# Reshaping a minibinder against ClpS

ClpS is an adapter protein that delivers substrates to the ATP-dependent Clp protease. The target here came from Allokutzneria, and the sequence may cover just one domain.

Target sequence: MNDASWRVLVWDDDVNTTHVVQYVLYRVCGMSLIDAARTMIMIHQQGYAEVARFSERSDAERLVSGLMVCGLRGGLARVEAVTVG

Starting minibinder, 92 residues: MSEEEIELYWEIVLEGIANSEKPPKYSPPELTKKKIQEFAEENVPPEEEKKFAEIGLKVAKRLMKKVKNPDGLRYLRNEKEILEELIEEYDQ

Co-folded model of the target and the binder:
Amino acid sequence: MNDASWRVLVWDDDVNTTHVVQYVLYRVCGMSLIDAARTMIMIHQQGYAEVARFSERSDAERLVSGLMVCGLRGGLARVEAVTVG
Amino acid sequence: MSEEEIELYWEIVLEGIANSEKPPKYSPPELTKKKIQEFAEENVPPEEEKKFAEIGLKVAKRLMKKVKNPDGLRYLRNEKEILEELIEEYDQ
């Protein structure tokens, strides 16, 4: 069974303020307030951050959808898995 | 949250944005105030919500003495004004 990890990413954008980004990370991703603040700073300074990982793509897609409903730029990336050959 | 954790939170946010090379985005005052209130409501007892904002104001004032770049100072000044308004509302 190939287990691929799915990264949920959030990109910086020109619309959402620092407090809105923190709120969404806190409320939707379930981060502590300290972690939401750190992640928001990373998004601001580096343009993006990983906010979660899931083994199942559908769970990652649900989180991406939740983030986008709240107005953030979210997306998926697959963590490269070692394929058993 | 303890007072130390609240202070760390505000330092991460305010210093991180104020000292960032990328200019801070405009923060609509009423939306910002609402989000700060919601953070306090979720993280401290009701009797400590004013203290959450007061610690933020303390950190903002402290950073305004250190930060030199104009965009960072404008950001801190705007946050300071929002926090002052919020503290006044708690005094009602």

The site on ClpS combined a loop, Asp12 to Thr17, with a helical surface. That surface offered rings (His19, Tyr23, Tyr26, His44), hydrophobic side chains (Leu33, Ile34, Ala37, Met40, Ile41), hydrogen-bonding amides (Gln22, Gln45) and positive charges (Arg27, Arg38).

Every verdict on binding below came from a prediction, and the structures too were computed rather than measured. A script made each candidate by mutating the baseline, the best binder design up to that point.

## Isoleucine 12 to tyrosine, lysine 22 to glutamine, glutamate 38 to methionine

Predicted affinity fell sharply with these mutations. In the baseline, binder Ile12 lay against target Ala37 and Arg38, binder Lys22 formed a salt bridge with target Asp12, and binder Glu38 touched target Tyr23. The candidate could not be placed reliably on ClpS, so crowding by tyrosine and loss of the charge pair were only possible explanations.

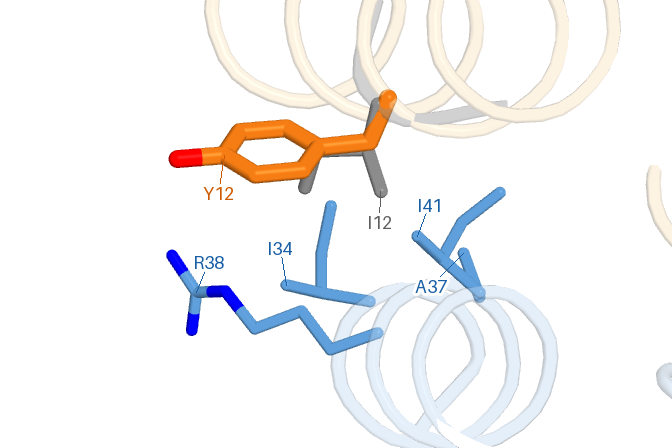
Isoleucine 12 to tyrosine, overlaid on the baseline pose, with the old side chain gray, the new one orange, and target Ile34, Ala37, Arg38 and Ile41 blue. Only one of the repeated predictions is pictured each time, with dashes for its possible hydrogen bonds; the text counts only contacts that most of the models share.

## Valine 13 to leucine, glycine 16 to methionine, lysine 22 to histidine

This candidate came out far behind in the prediction. Binder Val13 had rested on target Ala37 and Met40, while the backbone of binder Gly16 hydrogen-bonded to target Gln45. No trustworthy pose emerged. Larger side chains may not have fitted there, and a mostly neutral histidine would be a poor charge partner for target Asp12.

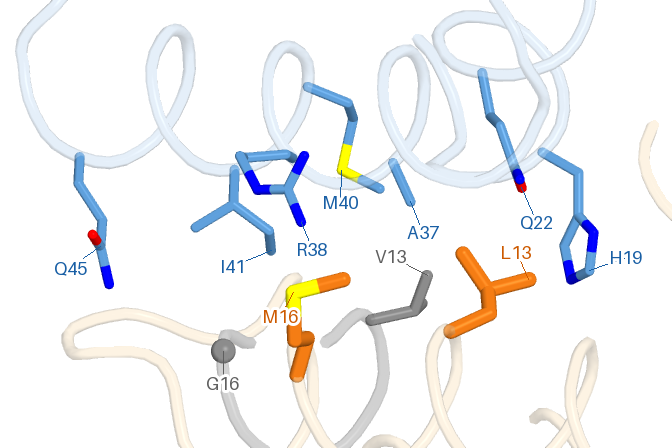
Valine 13 to leucine and glycine 16 to methionine, with target Ala37, Met40, Ile41 and Gln45.

## Isoleucine 12 to leucine, proline 28 to threonine, phenylalanine 39 to valine

Together, these mutations were predicted to impair binding. Binder Leu12 kept the old contacts and added target Ile34, while position 28 lost a marginal touch on target Thr17. Binder Val39 still met target Tyr23 and Leu33 but no longer reached Gln22. Losing the aromatic ring was a plausible cost, though not an isolated one.

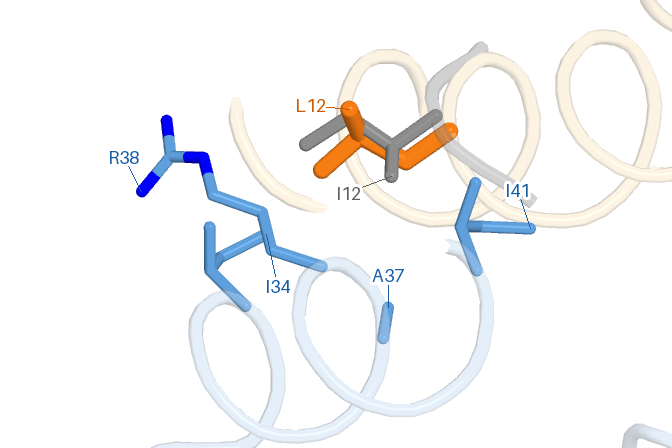
Isoleucine 12 to leucine beside target Ile34, Ala37, Arg38 and Ile41.

## Leucine 8 to glutamate, leucine 31 to valine

Predicted affinity rose, and both mutations entered the baseline. Binder position 8 exchanged hydrophobic contact with target Ile34 for a salt bridge to target Arg38, while binder Val31 made no lasting contact. Elsewhere, binder Ser27 and Glu42 gained hydrogen bonds to target Thr17 and Tyr26, respectively. The new charge pair offered a likely explanation, but neither mutation was tested alone.

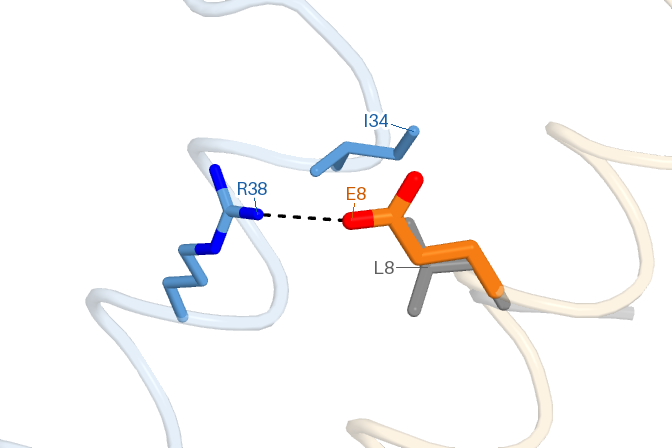
Leucine 8 to glutamate, with target Ile34 and Arg38.

## Serine 27 to leucine

This single mutation was predicted to destabilize the complex severely. In a binder loop, Ser27 had hydrogen-bonded to target Thr17, whereas leucine could only lean against it. Contacts along the binder's first helix shifted too, with Val13 losing target Ala37 and Ile17 losing target Met40. The small polar side chain apparently helped seat the binder.

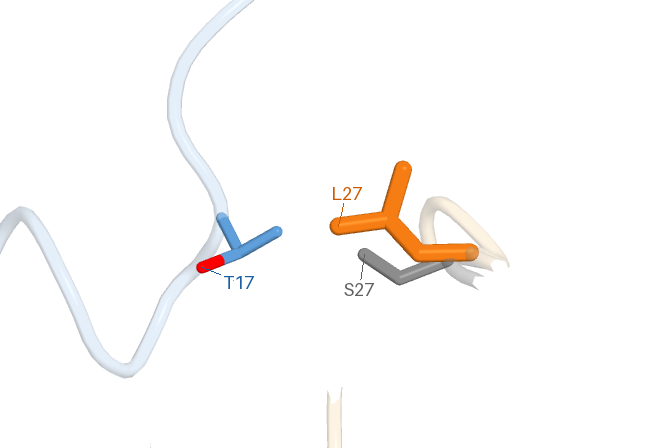
Serine 27 to leucine near target Thr17, with the old binder overlaid on the new pose.

## Valine 13 to isoleucine, glycine 16 to asparagine

The pair brought a large fall in predicted affinity. Binder Ile13 kept valine's contacts and added target Gln22. Binder Asn16 met target Ile41, but the hydrogen bonds to target Gln45 from binder positions 16 and 20 disappeared. Extra bulk may have kept the first helix from settling closely.

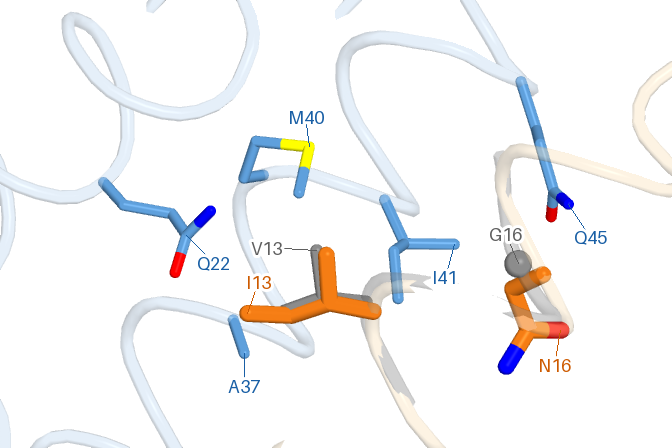
Valine 13 to isoleucine and glycine 16 to asparagine among target Gln22, Ala37, Met40, Ile41 and Gln45.

## Tyrosine 9 to lysine, proline 24 to valine, glutamate 42 to lysine

The prediction put this candidate far behind the baseline. Binder Tyr9 had hydrogen-bonded to target Gln22 and covered Leu33 and Ala37, all of which lysine merely grazed. Binder Lys42 replaced a salt bridge to target Arg27 with a nearby like charge. Either change could have hurt, while binder position 24 had little contact to lose.

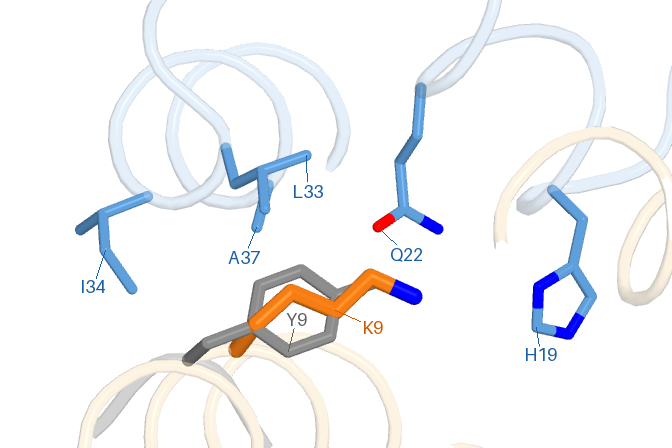
Tyrosine 9 to lysine, with target His19, Gln22, Leu33, Ile34 and Ala37.

## Glutamate 5 to methionine, tyrosine 9 to phenylalanine, glutamate 38 to alanine

These mutations were predicted to impair binding greatly. Binder Glu5 had contacted target Ile34, and binder Glu38 target Tyr23. Phenylalanine kept the ring at position 9 but lacked a hydroxyl to offer target Gln22. That may have mattered, although the candidate had no dependable pose to inspect.

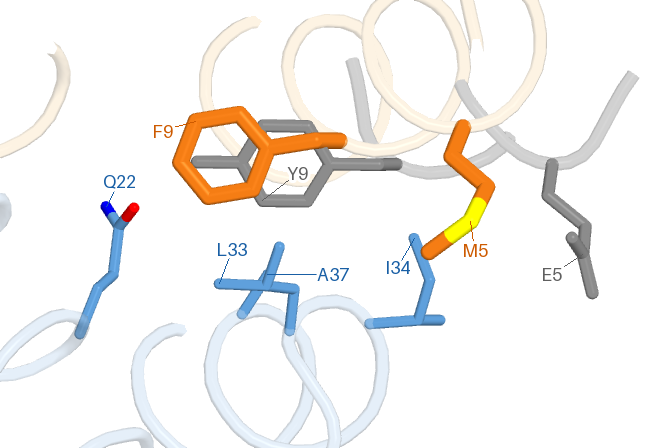
Tyrosine 9 to phenylalanine and glutamate 5 to methionine near target Gln22, Leu33, Ile34 and Ala37.

## Phenylalanine 39 to tyrosine

Adding this hydroxyl was predicted to stabilize the complex, and Tyr39 joined the baseline. From the binder's second helix, both rings lay against target Gln22, Tyr23, Tyr26 and Leu33. Those unchanged partners did not explain the gain, though a ring with a polar tip may better suit this partly polar patch.

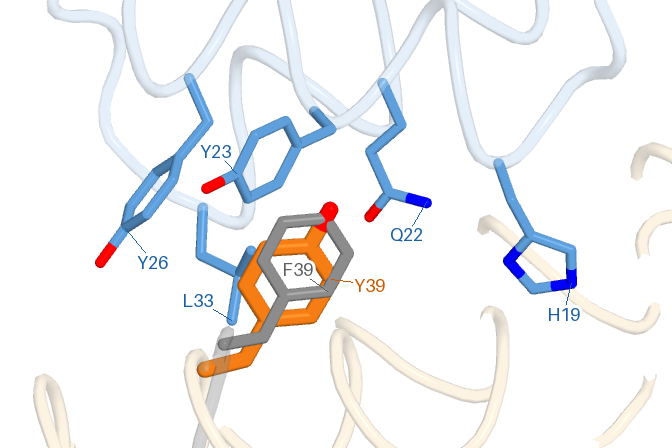
Phenylalanine 39 to tyrosine among target His19, Gln22, Tyr23, Tyr26 and Leu33.

## Threonine 32 to glutamate

Predicted affinity stayed about level, so the baseline kept threonine. Both side chains rested against target His19, although binder Glu79 lost its hydrogen bond to that histidine. Position 32 seemed tolerant of a longer, charged residue.

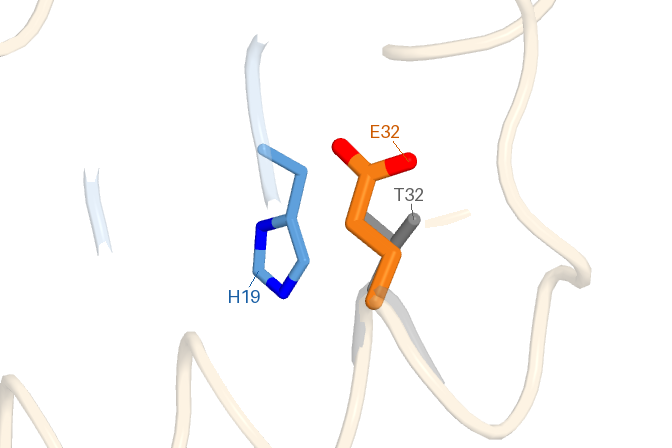
Threonine 32 to glutamate beside target His19.

## Threonine 32 to valine, tyrosine 39 to aspartate, glutamate 79 to tyrosine

This combination came out behind in the prediction. Binder Val32 and Tyr79 preserved the contacts with target His19. Binder Asp39, however, retained only target Leu33 of the ring's partners, and binder Tyr9 lost its hold on target Gln22. The contacts pointed to position 39 as the likeliest cause.

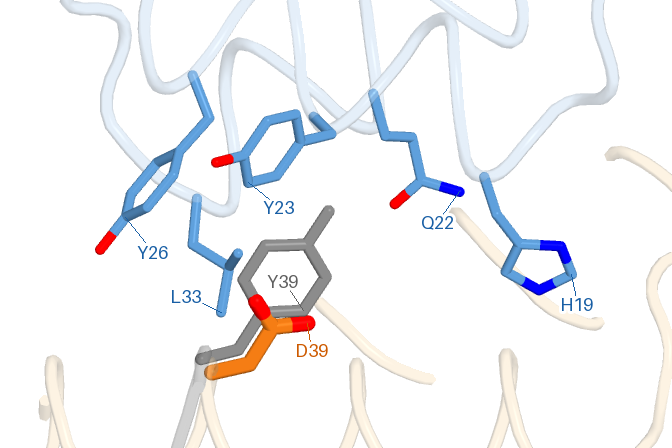
Tyrosine 39 to aspartate, with target His19, Gln22, Tyr23, Tyr26 and Leu33.

## Glutamate 5 to leucine, glycine 16 to leucine

With these two leucines, predicted affinity fell steeply. Binder Glu5 had touched target Ile34, and the backbone of binder Gly16 had bonded to target Gln45. The new pose was too uncertain to interpret, but the result again suggested little room for a side chain at position 16.

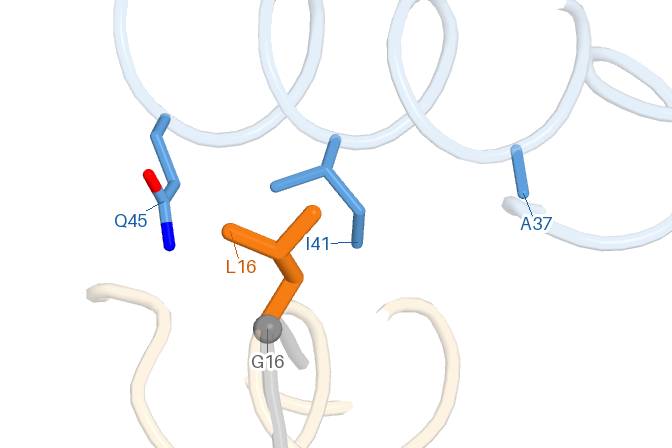
Glycine 16 to leucine, overlaid on the baseline pose, with target Ala37, Ile41 and Gln45.

## Threonine 32 to valine, valine 44 to isoleucine, asparagine 78 to arginine

This candidate was predicted to improve binding, and all three mutations were carried forward. Binder Val32 sat against target His19 as threonine had, while binder Ile44 and Arg78 made no persistent contact with ClpS. The contacts left the gain unexplained, and effects within the binder itself remained a possibility.

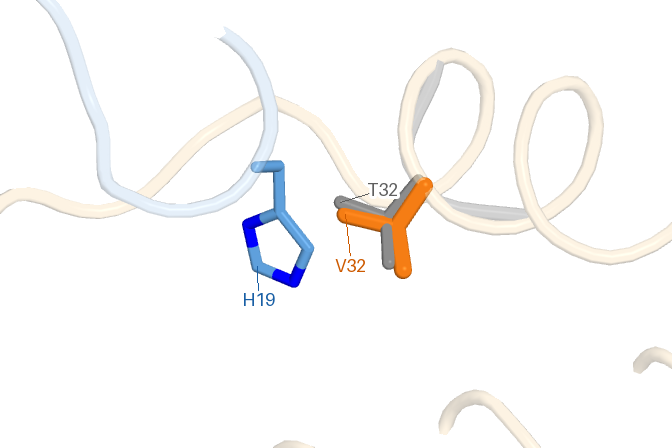
Threonine 32 to valine beside target His19.

## Tyrosine 39 to arginine

On its own, this mutation sent predicted affinity far down. In this baseline, binder Tyr39 supplemented its packing with hydrogen bonds to target Gln22 and the backbone of target Tyr23. Arginine bonded to target His19 and Gln22 but left Tyr23 and Tyr26. Binder Lys35 and Glu38 also lost target Tyr23. Polar contacts apparently could not replace the ring's broad fit.

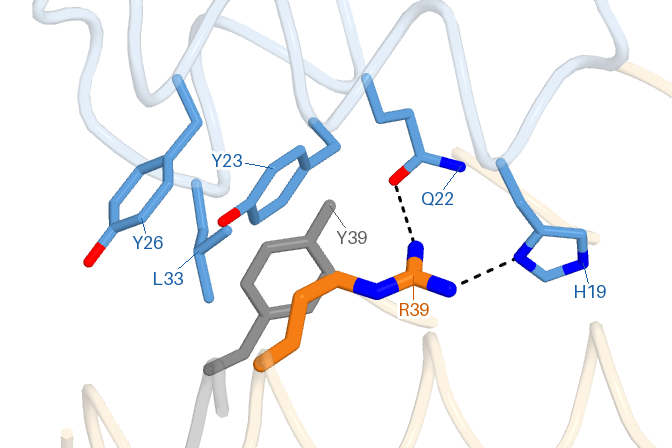
Tyrosine 39 to arginine among target His19, Gln22, Tyr23, Tyr26 and Leu33.

## Glutamate 5 to methionine

The prediction was essentially unchanged, and the baseline stood. Methionine settled against target Ile34, which glutamate only brushed in this baseline, while binder Tyr9 lost its packing against target Gln22. The added hydrophobic contact brought no evident net benefit.

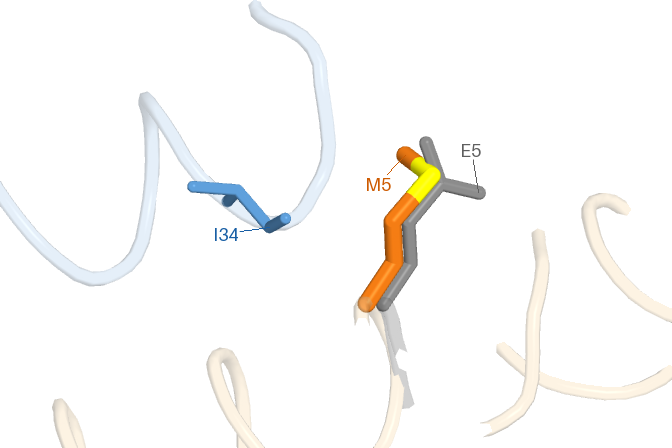
Glutamate 5 to methionine next to target Ile34.

## Proline 24 to leucine, glutamate 38 to tyrosine

These mutations were predicted to destabilize the complex and were not kept. Binder position 24 remained peripheral. Binder Tyr38 spread across target Tyr23, Tyr26 and Arg27 and hydrogen-bonded to the arginine, but that arginine lost its salt bridges to binder positions 38 and 42. Charge pairing seemed more valuable here than extra packing, though removing the loop proline could also have contributed.

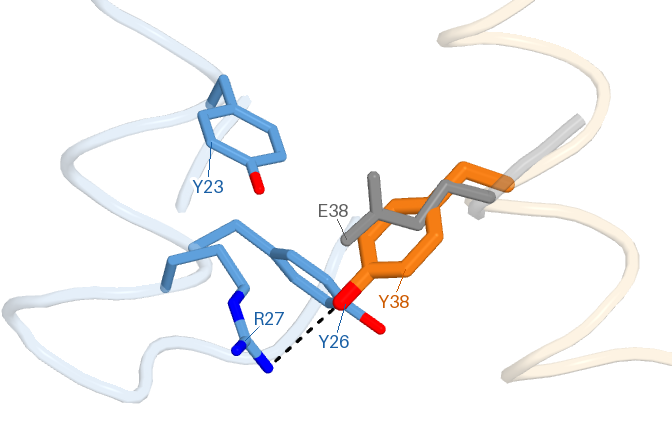
Glutamate 38 to tyrosine, with target Tyr23, Tyr26 and Arg27.

## The final design

The best design carried leucine 8 to glutamate, leucine 31 to valine, threonine 32 to valine, phenylalanine 39 to tyrosine, valine 44 to isoleucine and asparagine 78 to arginine. It came out far ahead of the start in the prediction, with a confidently modelled interface.

Final sequence: MSEEEIEEYWEIVLEGIANSEKPPKYSPPEVVKKKIQEYAEENIPPEEEKKFAEIGLKVAKRLMKKVKNPDGLRYLRREKEILEELIEEYDQ

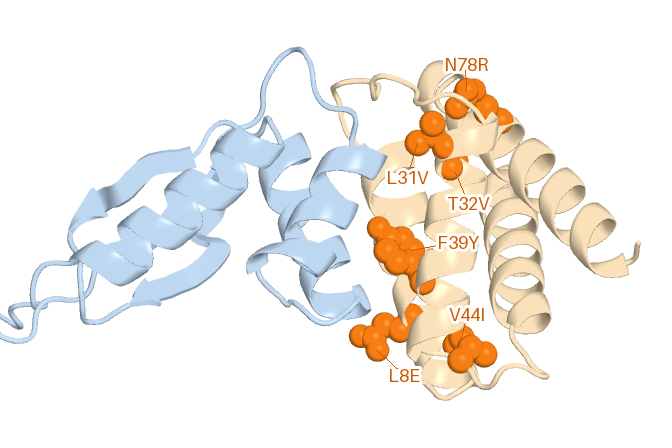
The whole final complex, with the target pale blue, the binder pale orange and side chains that differ from the start as orange spheres.

## What ClpS wants from a binder

The clearest preferences came from single mutations. The predictions favored tyrosine at binder position 39, against target Gln22, Tyr23, Tyr26 and Leu33, and serine at position 27, hydrogen-bonded to target Thr17.

Combined mutations gave less direct support for charge matching: binder Glu8 opposite target Arg38, binder Glu38 and Glu42 opposite target Arg27, and binder Lys22 opposite target Asp12. Along the binder's first helix, the favored designs kept the ring and hydroxyl of Tyr9, hydrophobic Ile12 and Ile17, and tiny Gly16. Binder positions 5 and 32 tolerated some variation.

The predictions argued against losing the ring at binder position 39 or putting leucine at 27 and, more tentatively, against adding bulk at 13 and 16, replacing Tyr9, or giving up salt bridges for more packing.